The target is glyoxalase from Planctobacterium marinum.

Target sequence: MATGPGRMTPMLNVRDIFKSLDFYQQALGFELVSPMEELIHFRWGIIAADGTEFMLSESECAPKLESHIDPLSDNSWSVNFYFYPANIEQLHETLVANQFQPTELKMTDYGMQEFSIQDPDGHLLSFGAESNA

Starting minibinder sequence: SIRIDLIEVNGKEYIIVIYEEKEGDNVNTVYELYEKDGDSDEYEEIAEETVDAEYSEERNEEMVEKFEEFIESR

The two are predicted to dock like this:
Amino acid sequence: MATGPGRMTPMLNVRDIFKSLDFYQQALGFELVSPMEELIHFRWGIIAADGTEFMLSESECAPKLESHIDPLSDNSWSVNFYFYPANIEQLHETLVANQFQPTELKMTDYGMQEFSIQDPDGHLLSFGAESNA
Amino acid sequence: SIRIDLIEVNGKEYIIVIYEEKEGDNVNTVYELYEKDGDSDEYEEIAEETVDAEYSEERNEEMVEKFEEFIESR
């Protein structure tokens, strides 16, 4: 069938894998899908939500990435993980209520609603949805 | 699915690993408490509890209190 590269899964370098896993679980409903023993002993794991997977790998040398006040207006980032939530307004409301400090949910000139959050290491996560049915 | 909780007792951090198990028609929730060895930077399981019910936030809060008491009693 296909001879392409296959499915892609980003690997995030993190300072504290348990804090990272807690963040992705609490903020976005990610779950650990790799063996627990590998998480505990090798500080590595795969997390998944809604068909998206990330690998998390802990390292003392993991960089702390720059904070962004309004990353979708300021394209000073190298990587932006863009999600398409089914109900962006509800997701944003939940993140505000649980103090994850998302950026303002903004209506763009091209008909999208968008906002962003950053994980504990500063990895940039953005969310977009069409603003009409 | 596997959940984790981070708790702190007397300035030391602990990890609770939480998952559900199916045993026939029953669903149980397993809680595993891990302690980090300051010398080796490795985690060791120091307690485990199983509740004959599915996960709930209320039961999780009760289990956290139970583990905190266990840690302080050692």

None of these binders has been made or tested; all structures and binding outcomes are computed predictions.

Q: Would swapping the starting design for a mutant with lysine in place of Asp5 improve the binder?

A: Yes, it is a predicted improvement. Neither residue makes a lasting target contact from this spot on the first strand, but nearby binder Arg3 gains a salt bridge to target Glu31. The charge reversal may help indirectly, by making the strand more welcoming to an acidic patch. This mutant becomes the parent, the design on which further substitutions are made.

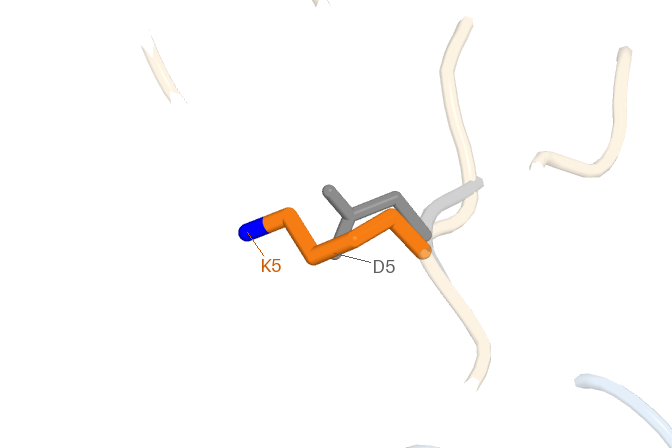
Lysine (orange) in place of binder Asp5 (gray), with no target residue (blue in these close-ups) near enough to be drawn. Throughout, dashed lines are the polar contacts of just the one model drawn; the discussion ignores those that don't recur across predictions.

Q: Does tryptophan in place of Glu42 lose or gain affinity relative to the parent?

A: It loses predicted affinity and is set aside. Binder Glu42, on the fourth strand, only grazes target Arg43. The mutant cannot be placed reliably on the target, so the contacts leave the loss unexplained.

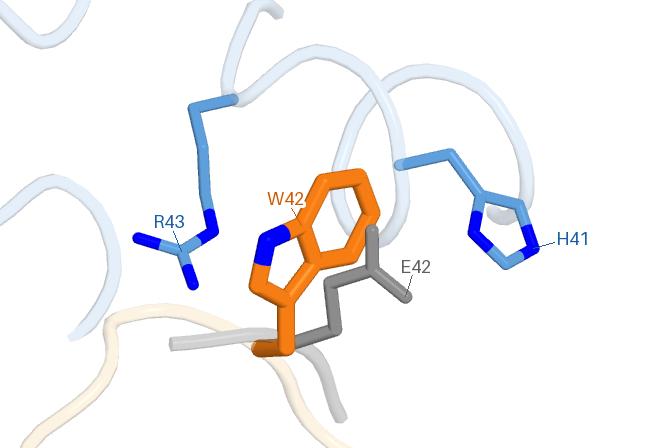
Tryptophan in place of Glu42, laid onto the parent's pose beside target His41 and Arg43.

Q: What do lysine in place of Ser1 and serine in place of Ile4 do to binding?

A: They greatly weaken predicted binding. In the parent, Ser1 hydrogen-bonds to target Glu31, while Ile4 rests against target Phe18 and Leu21 and hydrogen-bonds through its backbone to target Gln25. The mutant has no dependable pose. A small polar serine probably suits that hydrophobic patch poorly, though either substitution could be responsible.

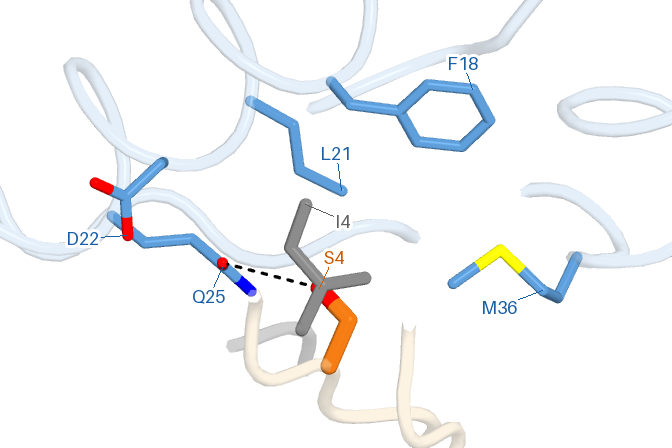
Serine in place of Ile4, with target Phe18, Leu21, Asp22, Gln25 and Met36.

Q: Will the target be bound less tightly with lysine in place of Arg3?

A: No, about equally tightly, by prediction. On the binder's first strand, lysine keeps both the contact with target Gln25 and the salt bridge to target Glu31, so either long, positive side chain seems to serve. The parent stays as it is.

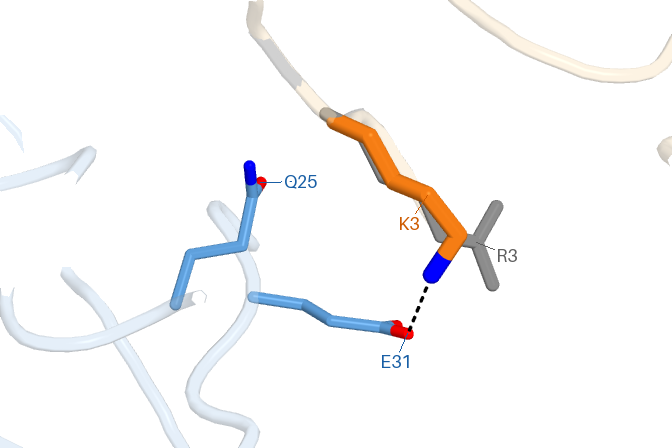
Lysine in place of Arg3, with target Gln25 and Glu31.

Q: Do valine in place of Ile2 and leucine in place of Glu13 compromise binding?

A: No, predicted binding is intact, though no better, and the pair is not kept. In the binder's opening loop, valine still touches target Leu32 and Met36 but lacks the backbone hydrogen bond to Leu32. On the second strand, replacing Glu13 removes both a salt bridge to target Lys19 and a like-charge encounter with target Asp16, effects that may cancel.

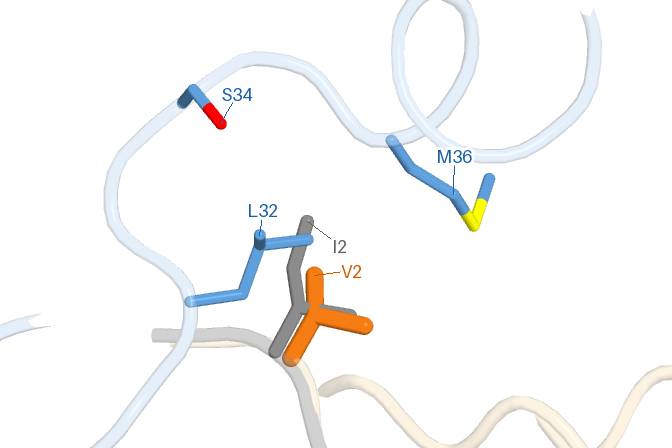
Valine in place of Ile2, with target Leu32, Ser34 and Met36.

Q: Would phenylalanine in place of Glu13 improve on the parent?

A: No, it is a predicted setback, with no trustworthy bound structure. The binder gives up the charge that pairs with target Lys19, but so does the tolerated mutant carrying leucine here. The bulky ring is therefore a likelier cause than the missing salt bridge alone.

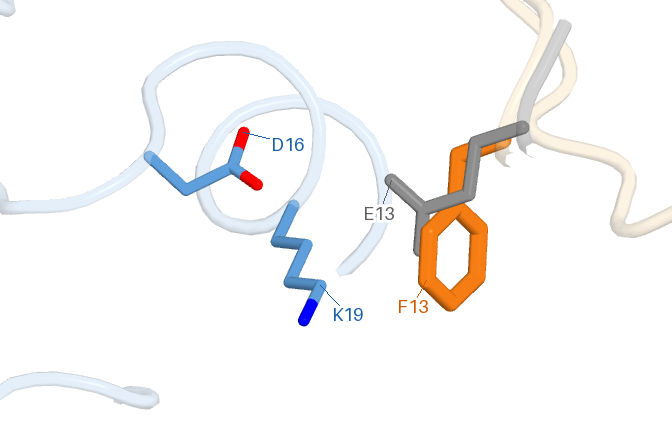
Phenylalanine in place of Glu13, with target Asp16 and Lys19.

Q: Does a mutant with lysine in place of Arg3 and alanine in place of Val17 lose or gain affinity?

A: It gains a great deal of predicted affinity and becomes the parent. Binder Lys3 keeps the salt bridge to target Glu31, and Ala17, on the second strand, still touches target Met36. The binder's contacts shift around them: Ile4 and Tyr34 now meet target Met36 and Tyr43 reaches target Ile40, while Ile2 leaves Met36, Ile4 leaves target Phe18, and Glu13 no longer sits close to target Asp16. Since Lys3 alone changes little, alanine appears to make the difference, perhaps by letting the sheet settle more closely around Met36.

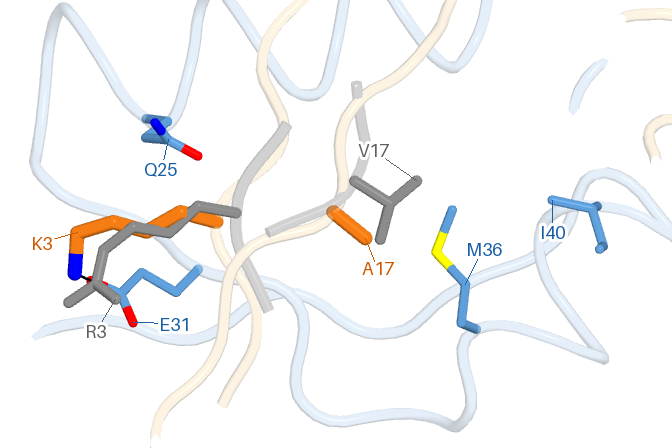
Lysine in place of Arg3 and alanine in place of Val17, with target Gln25, Glu31, Met36 and Ile40.

Q: What does methionine in place of Tyr34 do to binding?

A: It sharply weakens modelled binding. From the binder's third strand, tyrosine spans Met36 and Ile40 on a target helix, whereas methionine reaches only Ile40. Binder Glu13 also returns to the like-charged target Asp16. A broad, rigid ring seems to cover this surface better than a flexible chain, and Tyr34 stays.

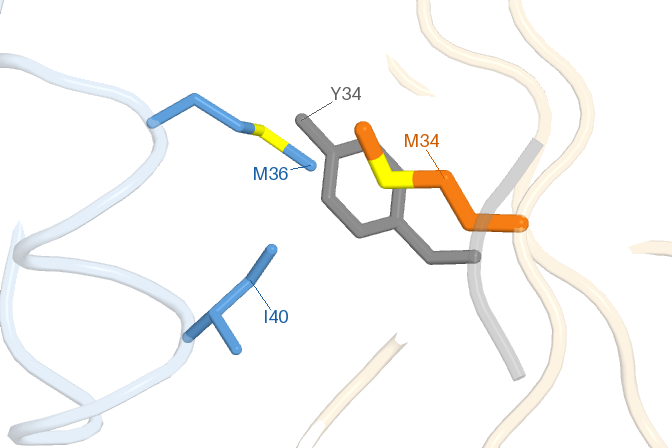
Methionine in place of Tyr34, with target Met36 and Ile40.

Q: Will the target be bound less tightly with glutamine in place of Ile4 and tyrosine in place of Ala17?

A: Yes, less tightly, according to the prediction. Binder Gln4 trades target Met36 for Leu21 and a hydrogen bond to the Phe18 backbone, and binder Tyr17 reaches target Met36, Leu39 and Ile40. Binder Ile2, Tyr19 and Glu32 also meet Met36, but binder Tyr34 loses it, Tyr43 loses target Ile40 and Lys3 loses target Gln25. The large ring may displace better contacts than it adds, though the glutamine could share the blame.

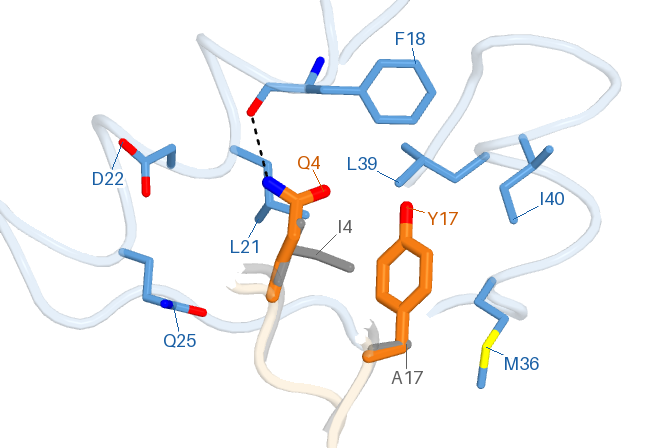
Glutamine in place of Ile4 and tyrosine in place of Ala17, with target residues including Phe18, Leu21, Met36, Leu39 and Ile40.

Q: Would alanine in place of Ile4 and leucine in place of Lys36 make a better binder?

A: No, they are a large predicted setback. Binder Ala4 keeps the backbone hydrogen bond to target Gln25 but loses target Met36. Leucine on the third strand removes a positive charge near target Arg43, yet only brushes target Ile40. Elsewhere, binder Tyr34, Asp41 and Tyr43 lose their holds on target Ile40, Arg43 and Phe18, respectively. New contacts from binder Lys5 to target Asp22 and binder Ile15 to target Ile40 apparently cannot compensate.

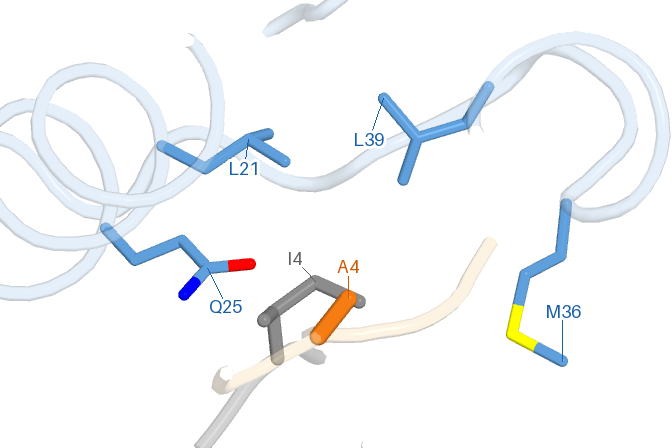
Alanine in place of Ile4, with target Leu21, Gln25, Met36 and Leu39.

Q: Is affinity lost or gained with asparagine in place of Glu32 and lysine in place of Glu45?

A: Predicted affinity is gained, and this mutant becomes the parent. These positions, on the binder's third and fourth strands, have no stable target contact before or after. Target Met36 merely passes from binder Ile4 to Ile2, which does not explain the gain. Reducing the binder's considerable negative charge may ease its approach to a site with several acidic residues.

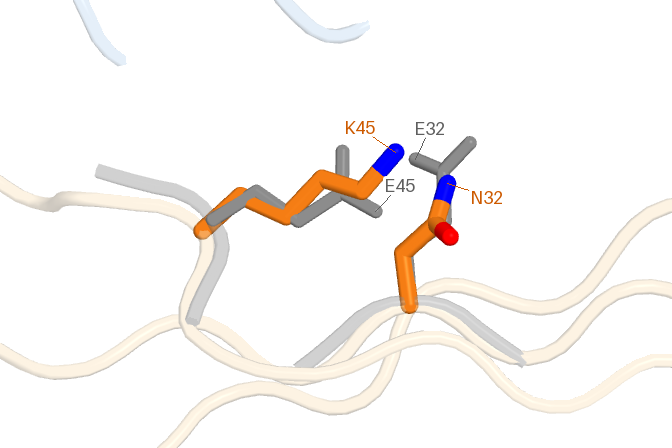
Asparagine in place of Glu32 and lysine in place of Glu45, with no target residue near enough to be drawn.

Q: What do threonine in place of Ile2 and alanine in place of Glu62 do to binding?

A: Nothing notable; predicted binding holds steady, and the parent is retained. Binder Thr2 still lies against target Leu32 and keeps the backbone hydrogen bond to it, while binder Ile4 takes over target Met36, perhaps covering the gap. Position 62, on the binder's helix, has no lasting target contact either way.

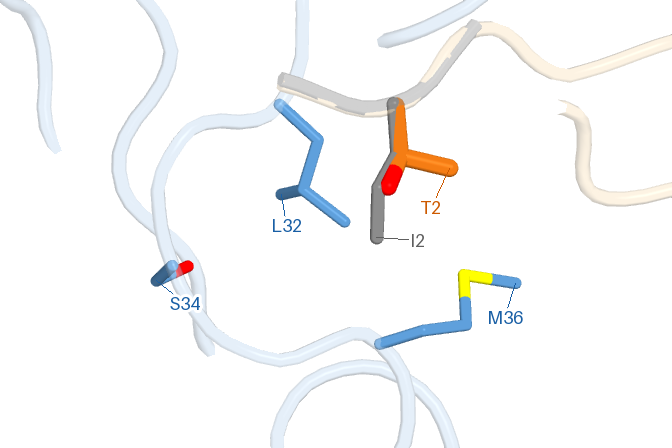
Threonine in place of Ile2, with target Leu32, Ser34 and Met36.

Q: Will the target be bound less tightly with threonine in place of Ile2 and valine in place of Ile15?

A: No, it is expected to be held about as tightly, and neither substitution is kept. Threonine again retains target Leu32 and lets go of Met36, while valine on the second strand still reaches target Phe18. Binder Ile4 adds a contact with target Asp22, and binder Tyr34 a hydrogen bond to target Glu37. Both substituted positions seem to tolerate modest trimming.

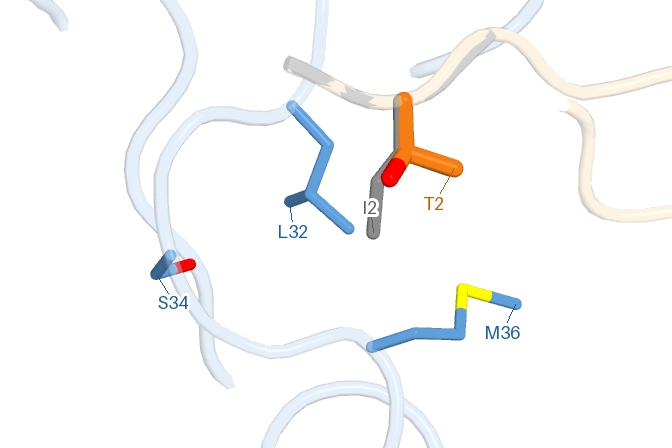
Threonine in place of Ile2, beside target Leu32, Ser34 and Met36.

Q: Do methionine in place of Ile2 and valine in place of Ile4 compromise binding?

A: Yes, predicted binding is badly compromised. Binder Met2 preserves the isoleucine's contacts. Binder Val4 keeps target Phe18 and Gln25 but exchanges Leu21 for Leu32. Binder Ser1 no longer nestles against target Glu31, and binder Leu6 slips off target Lys19 and Asp22. This suggests a less well seated first strand, although neither substitution is tested alone.

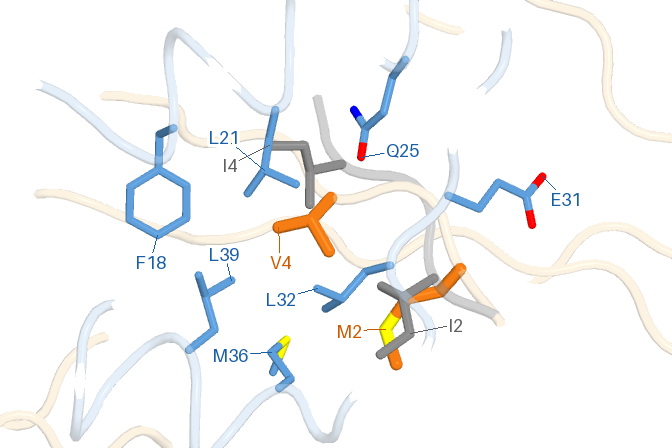
Valine in place of Ile4 and methionine in place of Ile2, with target residues including Phe18, Leu21, Gln25, Leu32 and Met36.

Q: Would swapping the parent for a mutant with leucine in place of Tyr34 and lysine in place of Glu42 be an improvement?

A: No, it is a major computed setback, and its placement on the target is uncertain. The parent's Tyr34 covers target Met36 and Ile40, whereas its Glu42 just skims target His41. Losing the ring is a plausible cause, given the methionine result, but position 42 has also been sensitive to substitution.

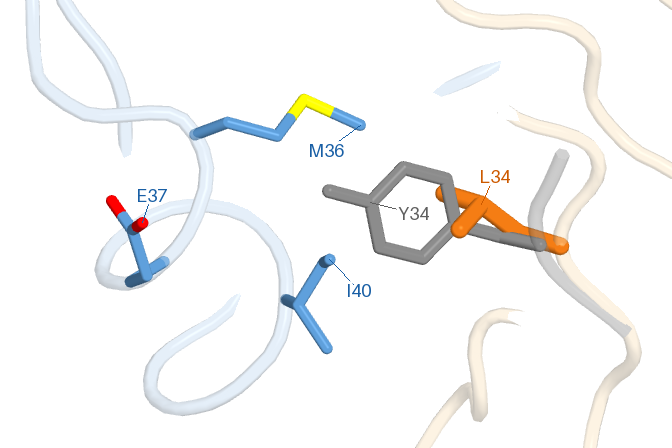
Leucine in place of Tyr34, with target Met36, Glu37 and Ile40.

Q: Does the binder lose or gain affinity with methionine in place of Tyr34 and glutamate in place of Tyr43?

A: It loses a great deal of predicted affinity. Methionine touches both target Met36 and Ile40 this time, but glutamate on the fourth strand abandons target Phe18 and Ile40, a hydrophobic surface ill suited to a charge. Binder Asp41 loses its hydrogen bond to target Arg43, while binder Lys36 picks up target Asp16, Phe18 and Arg43. Methionine is already costly alone, so the glutamate's share is unclear.

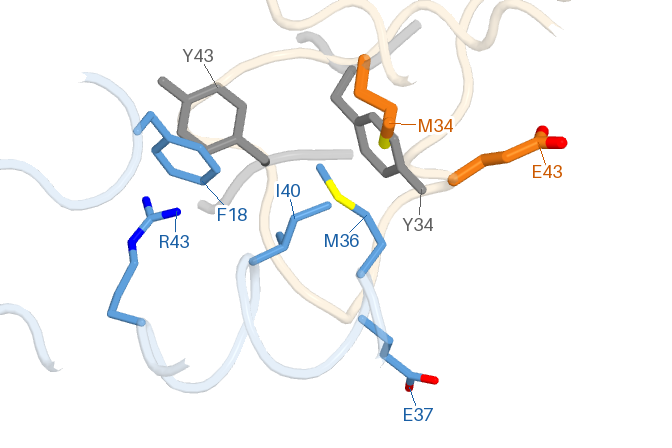
Methionine in place of Tyr34 and glutamate in place of Tyr43, with target Phe18, Met36, Glu37, Ile40 and Arg43.

Q: What do phenylalanines in place of Ile2 and Tyr34 do to binding?

A: They greatly weaken predicted binding. Binder Phe2 retains target Leu32 and Met36, and binder Phe34 retains target Met36 and Ile40, so the contacts offer no explanation. Extra bulk in the loop, the missing tyrosine hydroxyl, or both may matter.

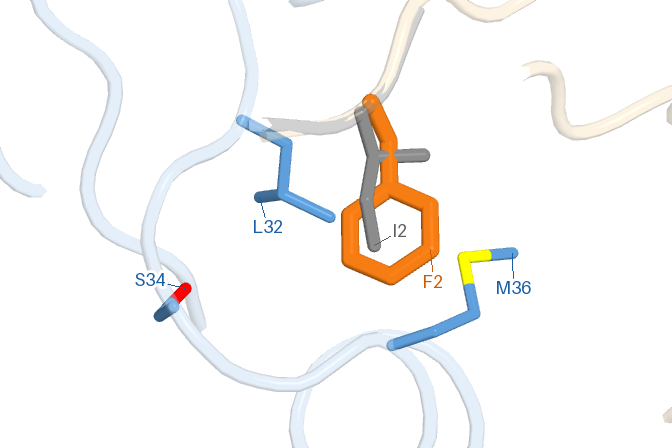
Phenylalanine in place of Ile2, with target Leu32, Ser34 and Met36.

Q: Will the target be bound less tightly with glutamate in place of Lys3 and tyrosine in place of Leu6?

A: Yes, far less tightly in the prediction, which yields no reliable pose. The parent's Lys3 pairs with target Glu31, which a glutamate would probably repel. Its Leu6, further along the first strand, fits against target Phe18, Lys19 and Asp22, where tyrosine may be too large. The two effects cannot be separated.

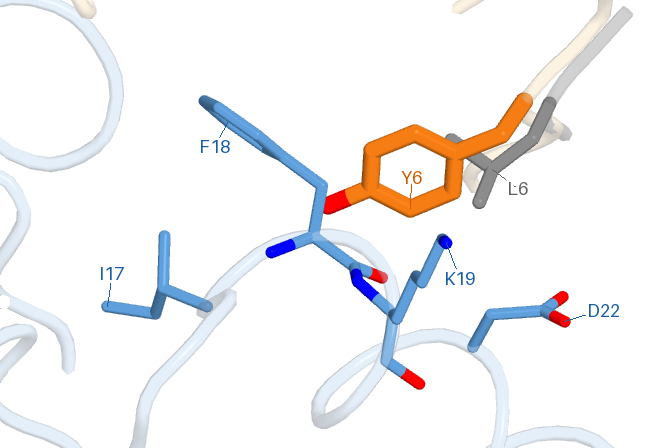
Tyrosine in place of Leu6, laid onto the parent's pose beside target Ile17, Phe18, Lys19 and Asp22.

Q: Which design is best overall?

A: It is the last parent, which carries Lys3, Lys5, Ala17, Asn32 and Lys45. It is predicted to bind far better than the starting design, and its interface is modelled with confidence.

Final sequence: SIKIKLIEVNGKEYIIAIYEEKEGDNVNTVYNLYEKDGDSDEYEKIAEETVDAEYSEERNEEMVEKFEEFIESR

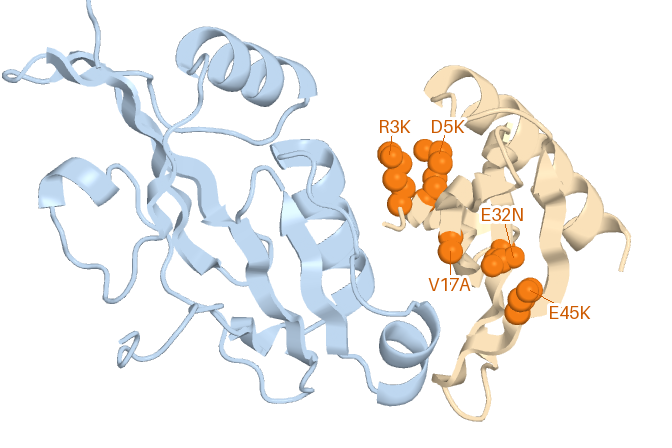
The final complex, with the target pale blue, the binder pale orange and the side chains that differ from the start as orange spheres.

Q: What does this target want from a binder?

A: The predictions favor a sheet that covers target Phe18, Leu21, Met36 and Ile40 with well-sized side chains: isoleucine at binder position 4, leucine at 6, isoleucine or valine at 15, a small alanine at 17, and tyrosines at 34 and 43. The evidence is most direct for positions 17 and 34; the others change only in pairs.

Around that core, they favor a positive residue at binder position 3 facing target Glu31, and backbone hydrogen bonds from binder positions 2, 4 and 41 to target Leu32, Gln25 and Arg43. Position 2 accepts isoleucine, valine or threonine. Shedding negative charge outside the contacts, at position 5 and at 32 and 45 together, also helps.

They disfavor replacing binder Tyr34 or putting large aromatics at 13 or 42. Judging from paired substitutions, they also argue against a smaller or polar residue at 4, rings at 2, 6 or 17, and negative charge at 3 or 43.